The target was a DUF6916 domain-containing protein from Undibacterium. Its binding site lay across a set of strands and the loops beside them, where hydrophobic side chains mixed with charged and polar ones. The binder was a nanobody of 124 residues, numbered here sequentially rather than by an antibody scheme. All structures and binding outcomes were computational predictions, and none was measured experimentally.

Target sequence: MSISFTQAVQSLHTSFIAHTSAGTVELRLIEAKELNNRNMGANGFRTPMILVFSAPQSPALAQDNYYLDHAQLGRHFLSLTPALPPLEQPQTIDRSPLQFYQAIFN

Starting nanobody: EVQLVESGGGLVQPGGSLRLSCAASGFTFDPSDSIGWVRRAPGKGEELVARILLSSGSTSYADSVKGRFTISADISKNTAYLQMNSLRVEDTAVYYCAKLERGVLTGLYLILYWGQGTLVTVSS

Predicted structure:
């Protein structure tokens, strides 16, 4: 069962619980971005939505698939990849207490 | 089929140079695109080392590679490049070419597409 863009927008700033073998990690949904692929019809491949989550720096999640539980949306099995920090302002190296993850959602 | 195909990796001694190439197929580079090189060293996470915004040619680099790596792109050839000079053992990694999206709220770079990677080994 996939999450729609409307559901994602309605769930902004809410918590998803990722389950790992070592315990749980609280992820907060902070951005949903719907993608328009100009070549979608010609190429047959689509990436319709990216979700961005924040979480505590520790424990860090490796790139992998995780079950994520949400109070209203239920359980979803999603691939999480660490999101990449910006390069353009290295002096704003924010030793943020947060880590960020992305999921690409069909 | 959308693909990014990296090439040019190999074994090189410290202080040496390599040039990586990234050919896009199934889509064409657009001036609004950002292309980046992401590396994954053994036992480490992903690191964005270089990025280019195709419209302006504006580039950015991780502190760990500034002055040594140069990203470039040729939109007409649908290809991006990473020139790596003065290579060090710690540059050993699998290097991925990626088409990047920018997070609106966070300013993060999000990976939209990336390839299978090309291995760079820097060793005596």
């Amino acid at each position: 069962m996939s999450i729609s863009f409307t559901q994602a927008v309605q769930s902004l700033h809410t918590s998803f619980i990722a389950h790992t073998s070592a315990g749980t990690v609280e992820l907060r949904l902070i951005e949903a971005k719907e993608l328009n692929n100009r070549n979608m019809g010609a190429n047959g491949f689509r990436t319709p939505m990216i979700l961005v989550f924040s979480a505590p720096q520790s424990p860090a999640l490796a790139q992998d698939n995780y079950y994520l539980d949400h109070a209203q949306l239920g359980r979803h099995f999603l691939s999480l990849t660490p999101a990449l920090p910006p390069l353009e302002q290295p002096q704003t190296i924010d030793r943020s207490p947060l880590q960020f993850y992305q999921a690409i959602f069909n | 089929e959308v693909q990014l195909v990296e090439s040019g990796g190999g074994l090189v001694q410290p202080g040496g140079s390599l040039r990586l190439s990234c050919a896009a197929s199934g889509f064409t580079f657009d001036p609004s695109d950002s292309i980046g090189w992401v590396r994954r060293a053994p036992g480490k996470g992903e690191e964005l080392v270089a990025r280019i915004l195709l419209s302006s040619g504006s580039t950015s680099y991780a502190d760990s590679v500034k002055g040594r790596f140069t990203i470039s792109a040729d939109i007409s050839k649908n290809t991006a490049y990473l020139q790596m000079n003065s290579l060090r053992v710690e540059d050993t990694a699998v290097y991925y070419c990626a088409k990047l999206e920018r997070g609106v709220l966070t300013g993060l770079y999000l990976i939209l597409y990336w390839g299978q990677g090309t291995l760079v080994t820097v060793s005596s």

The starting design met the target mainly through CDR3. Each mutant was made from the best design so far, called the template, and compared with it.

## S32G and Y109W

Binder S32, in CDR1, grazed target R38. Binder Y109, in CDR3, shared a backbone hydrogen bond with target L84, lay against P86 and E88, and hydrogen-bonded to E88. Together, S32G and Y109W were predicted to be probably indistinguishable from the template, which was retained. G32 made no steady contact, W109 kept only the backbone bond, and binder R102 lost its salt bridge to target E88. The separate effects of the mutations were unresolved.

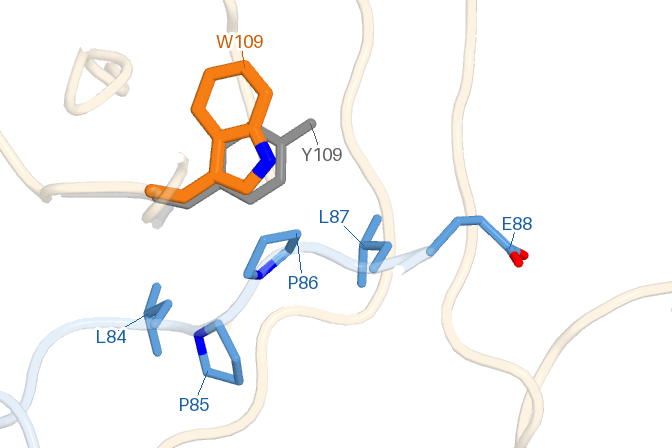
Y109W beside target L84, P86 and E88, with the old side chain gray, the new one orange and target residues blue. Here and below, any dashes link polar atoms that lie close in one sampled model; the text goes by what most predictions agree on, which may be fewer bonds.

## I111M

In CDR3, I111 rested on target L84 and hydrogen-bonded through its backbone to target Q102. For I111M, the prediction was essentially unchanged binding, and the template stood. Methionine preserved both contacts, suggesting that a flexible hydrophobic side chain could serve equally well.

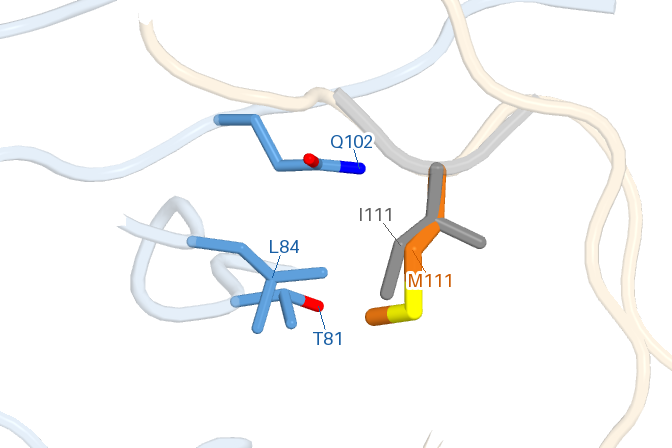
I111M beside target T81, L84 and Q102.

## T106L

T106L replaced a CDR3 threonine that leaned on target I30. Relative to the template, it made a better predicted binder and was carried forward. Leucine settled against target I93 and F100 instead, and its longer, nonpolar side chain probably suited that hydrophobic patch. Elsewhere, binder V104 gained packing against target E31, while binder D30 lost its packing against target R38.

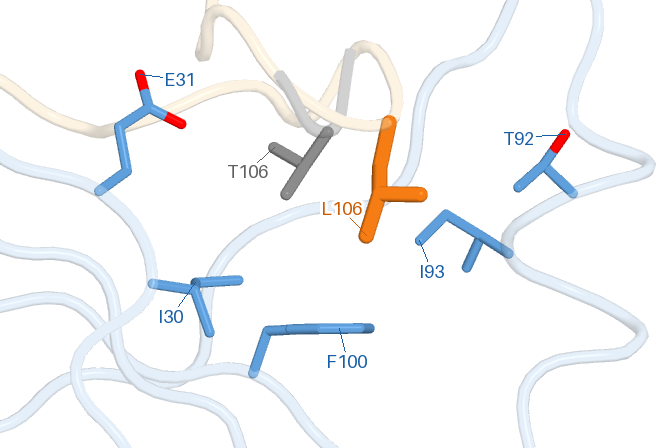
T106L among target I30, I93 and F100.

## G26T

In CDR1, G26 only brushed target N39. G26T left the nanobody an about equally good binder in the model and was not adopted. Threonine found no steady contact, consistent with a peripheral position.

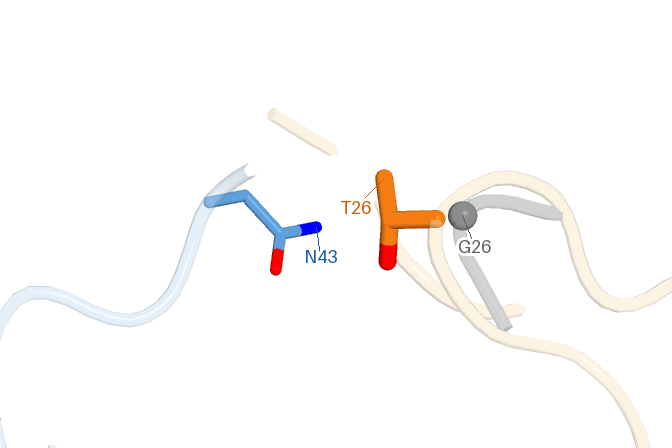
G26T near target N43.

## Y109G

Y109G removed the CDR3 ring that now lay on target L84 and P86 and hydrogen-bonded to E88. The mutant lost much of its predicted affinity and was discarded. No reliable bound arrangement emerged. Since tryptophan had been tolerated alongside S32G, a bulky ring may have steadied the backbone pairing with target L84, whereas glycine left the loop too flexible.

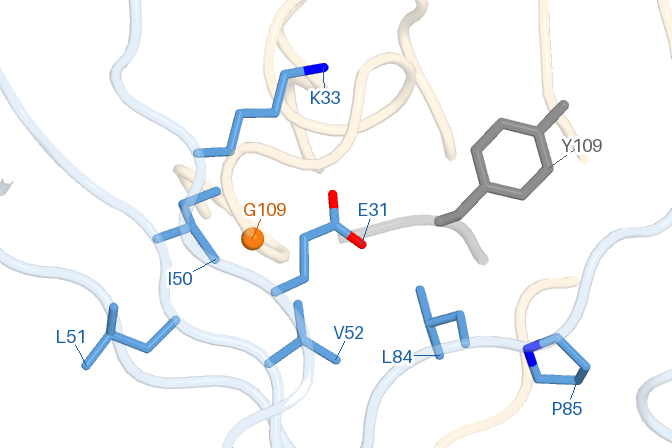
Y109G, laid onto the template's pose, with target I50, V52, L84 and P85.

## L106V

L106V shortened the CDR3 side chain touching target I93 and F100. It was flagged as probably binding far more loosely than the template, and was rejected. The mutant could not be placed confidently on the target. Valine, like the original threonine, is short and branches next to the backbone, so leucine's reach or shape apparently mattered beyond hydrophobicity alone.

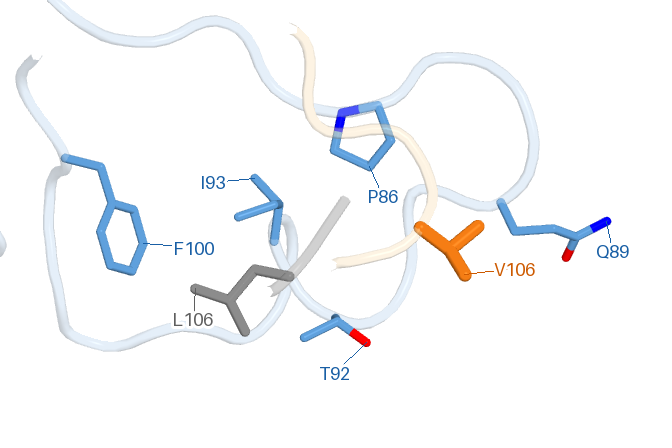
L106V, laid onto the template's pose, near target I93 and F100.

## R102Q

In CDR3, R102 formed a salt bridge with target E88 and a backbone hydrogen bond with target K33. The prediction for R102Q was reduced binding, so arginine stayed. Glutamine kept the backbone bond but lost the bridge, and binder R51 also lost its bridge to E88. Removing positive charge near this acidic residue was the likely cost.

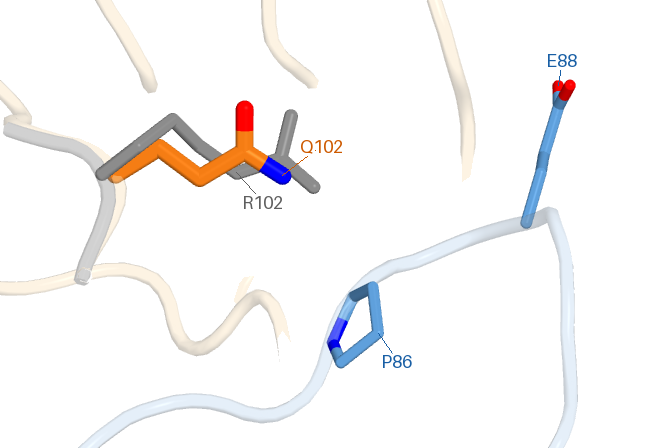
R102Q beside target P86 and E88.

## G26V

G26V replaced the CDR1 glycine that skimmed target N39. Relative to the template, it made a roughly equivalent predicted binder and was not kept. Like threonine, valine had no lasting contact, so the position seemed to contribute little.

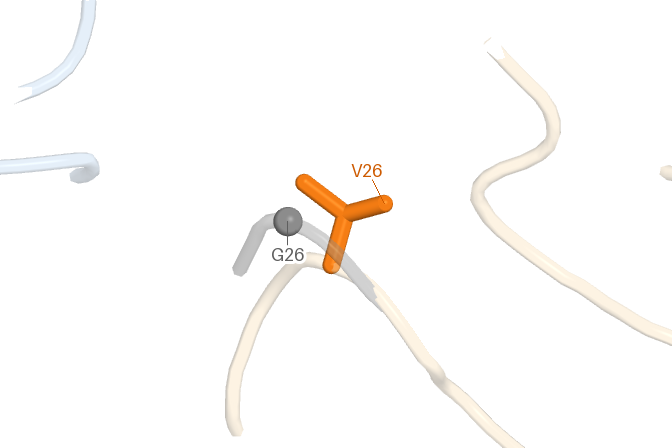
G26V, with no target residue close enough to be drawn.

## I111H

I111H put a polar ring at the CDR3 position contacting target L84 and Q102. It left the nanobody a far weaker binder in the model and was dropped. No trustworthy complex was obtained. Given the tolerance of methionine, histidine was perhaps too polar or too rigid to sit against target L84.

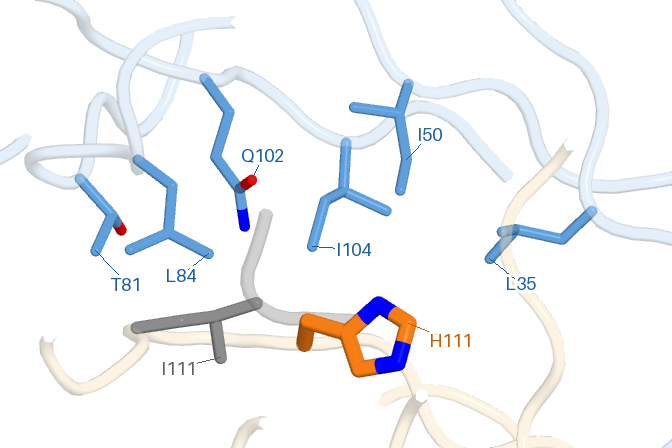
I111H among target I50, L84, Q102 and I104.

## L108W

In the template, L108 of CDR3 nestled against target I93 and F100. The L108W mutant lost predicted affinity and was set aside. Tryptophan spread over target A83, L84, P85, P86 and F100, and binder L105 also reached F100. However, binder L106 lost its packing on target F100, binder Y109 its packing on target P86, and binder R51 its bridge to target E88. The large ring probably gained contacts at its neighbours' expense.

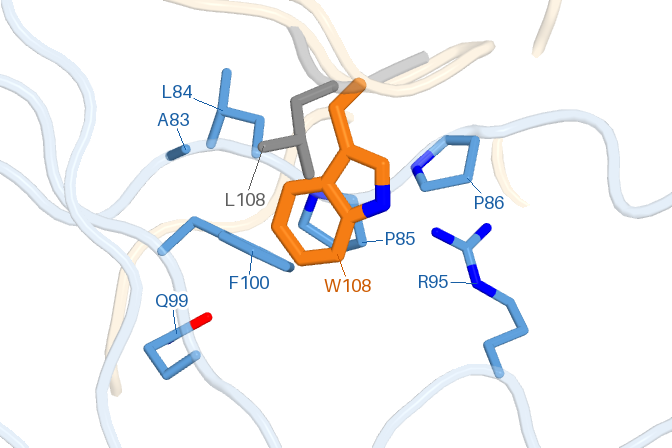
L108W against target A83, L84, P85, P86 and F100.

## G103S

In CDR3, G103 made only glancing contact with target E31. G103S was flagged as probably tighter in predicted binding, and the mutant became the template. Serine hydrogen-bonded to E31, although binder V104 ceased to pack there. A small hydroxyl group suits an acidic partner, and replacing glycine may also have stiffened the loop.

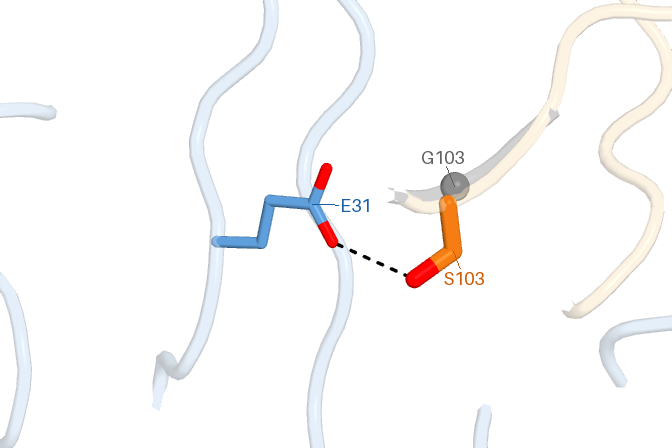
G103S beside target E31.

## L106T

L106T restored the starting threonine where the CDR3 leucine now touched target F100. The prediction was greatly reduced binding, so leucine remained. Threonine still touched F100, and binder L108 gained contact with target P85, so the contacts alone did not explain the loss. It nevertheless agreed with the earlier preference for leucine over short, branched residues.

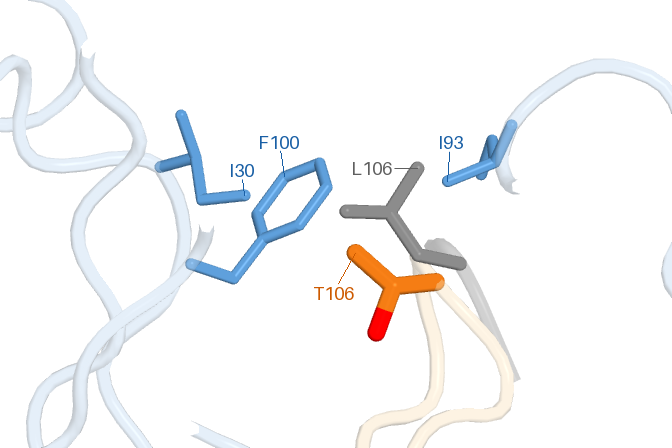
L106T among target I30, I93 and F100.

## E101W

In CDR3, E101 lay against target K33, L35 and I50. Relative to the template, E101W made a far poorer predicted binder and was rejected. Tryptophan retained K33 and I50 but not L35, while binder L112 lost target I104 and binder L110 gained target A83. Added bulk may have disturbed the packing, and the mutation also removed a negative charge that had paired with target K33 in the starting design.

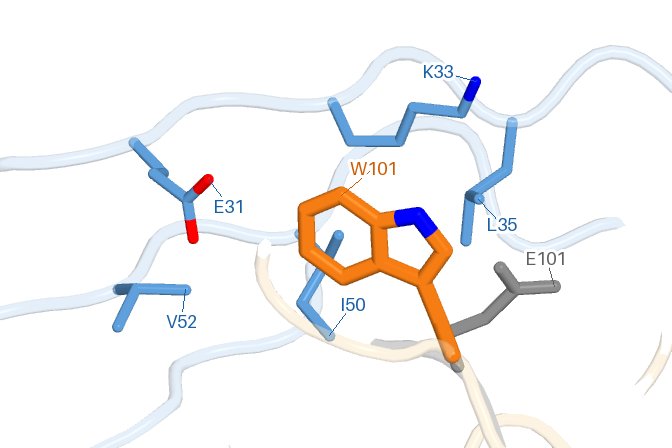
E101W among target K33, L35 and I50.

## L108M

L108M altered the CDR3 leucine that by now rested on target A83 and F100. It left the nanobody a weaker predicted binder and was not retained. Methionine kept both contacts and added target L84, so no lost contact accounted for the result. As with tryptophan, leucine's compact shape may simply have fitted better.

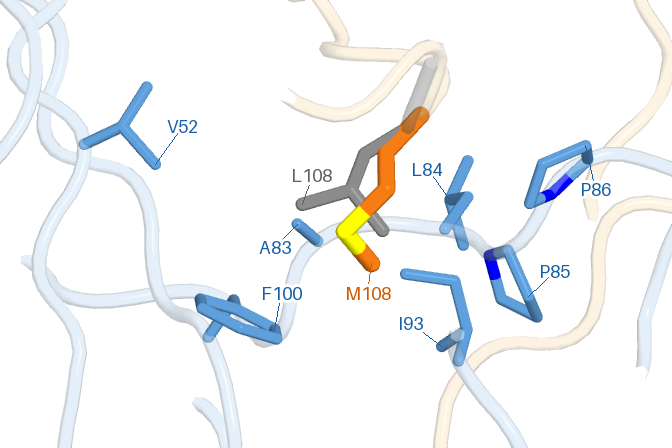
L108M beside target A83, L84 and F100.

## V104K

In CDR3, V104 hydrogen-bonded through its backbone to target E31. The V104K mutant roughly kept its predicted affinity, and the template was unchanged. Lysine maintained the bond without forming a salt bridge, suggesting that this position acted chiefly through its main chain.

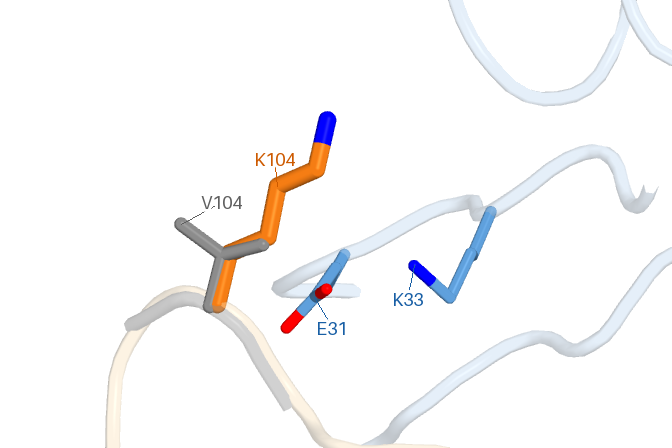
V104K near target E31 and K33.

## R102H

In this template, R102 of CDR3 only grazed target E31, K33 and P86. R102H was predicted to be probably looser and was discarded. Histidine made a backbone hydrogen bond to K33, so the contacts offered no clear explanation. Being shorter than arginine and mostly uncharged, it may, like glutamine, have forfeited attraction to target E88.

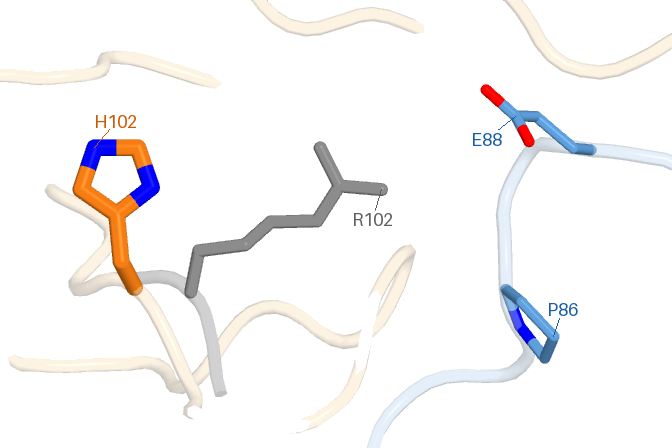
R102H beside target P86 and E88.

## A50I and L112Y

The binder's framework residue A50 lightly touched target L87, while L112 in CDR3 packed against target L35 and I104. For A50I and L112Y together, the prediction was enhanced binding, and both were carried forward. The new isoleucine still scarcely reached L87, whereas tyrosine kept both of leucine's contacts and added target P48. Aromatic rings often pack well on proline, but neither mutation was tested alone, so the gain could not be assigned to either.

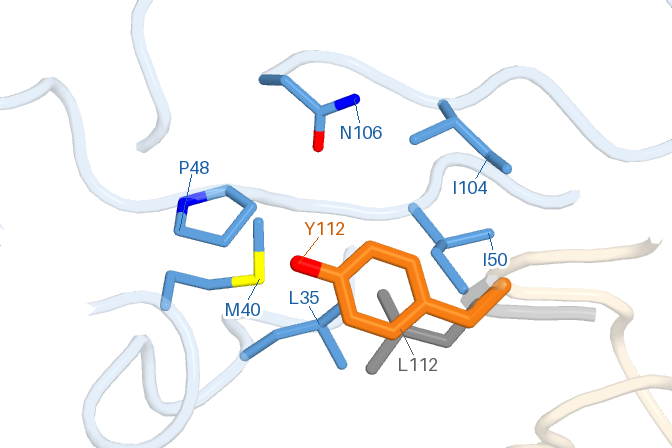
L112Y among target L35, P48 and I104.

## The resulting interface

The best design combined A50I, G103S, T106L and L112Y. It was predicted to bind far better than the starting nanobody, although confidence in its modelled interface was only moderate.

Final sequence: EVQLVESGGGLVQPGGSLRLSCAASGFTFDPSDSIGWVRRAPGKGEELVIRILLSSGSTSYADSVKGRFTISADISKNTAYLQMNSLRVEDTAVYYCAKLERSVLLGLYLIYYWGQGTLVTVSS

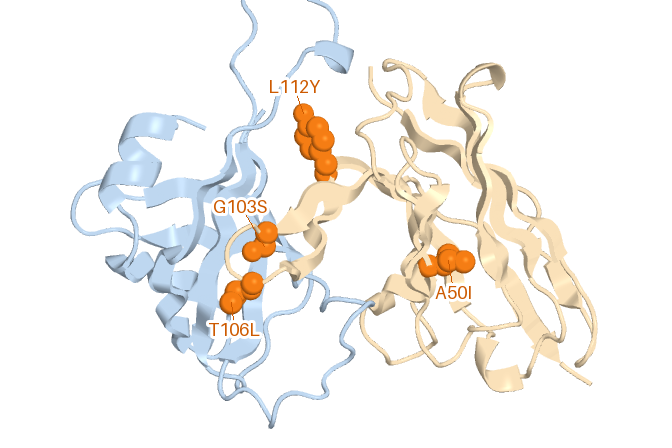
The final complex, with the target pale blue, the binder pale orange and side chains differing from the start shown as orange spheres.

The predictions favored a CDR3 that covered the target's hydrophobic surface with well-fitted side chains. Leucine was preferred at binder positions 106 and 108, both against target F100. Beside target L84, binder position 109 appeared to need an aromatic ring and position 111 a nonpolar chain such as isoleucine or methionine. Binder L110, never varied, covered target I50, V52 and Q102, while binder Y112, adopted together with A50I, covered target L35, P48 and I104.

Around this core, the favored binder residues complemented the target's charges: glutamate at 101 beside target K33, arginine at 102 near target E88, and serine at 103 bonded to target E31. Outside CDR3, binder L48, R51 and S60 contacted the target loop from L84 to E88 but went untested, while the substitutions tried at binder positions 26 and 104 made little difference. The changes to avoid in the binder, according to the predictions, were short branched residues at 106, glycine at 109, histidine at 111, tryptophan at 101, loss of arginine at 102, and larger or longer side chains at 108, even where these touched more of the target.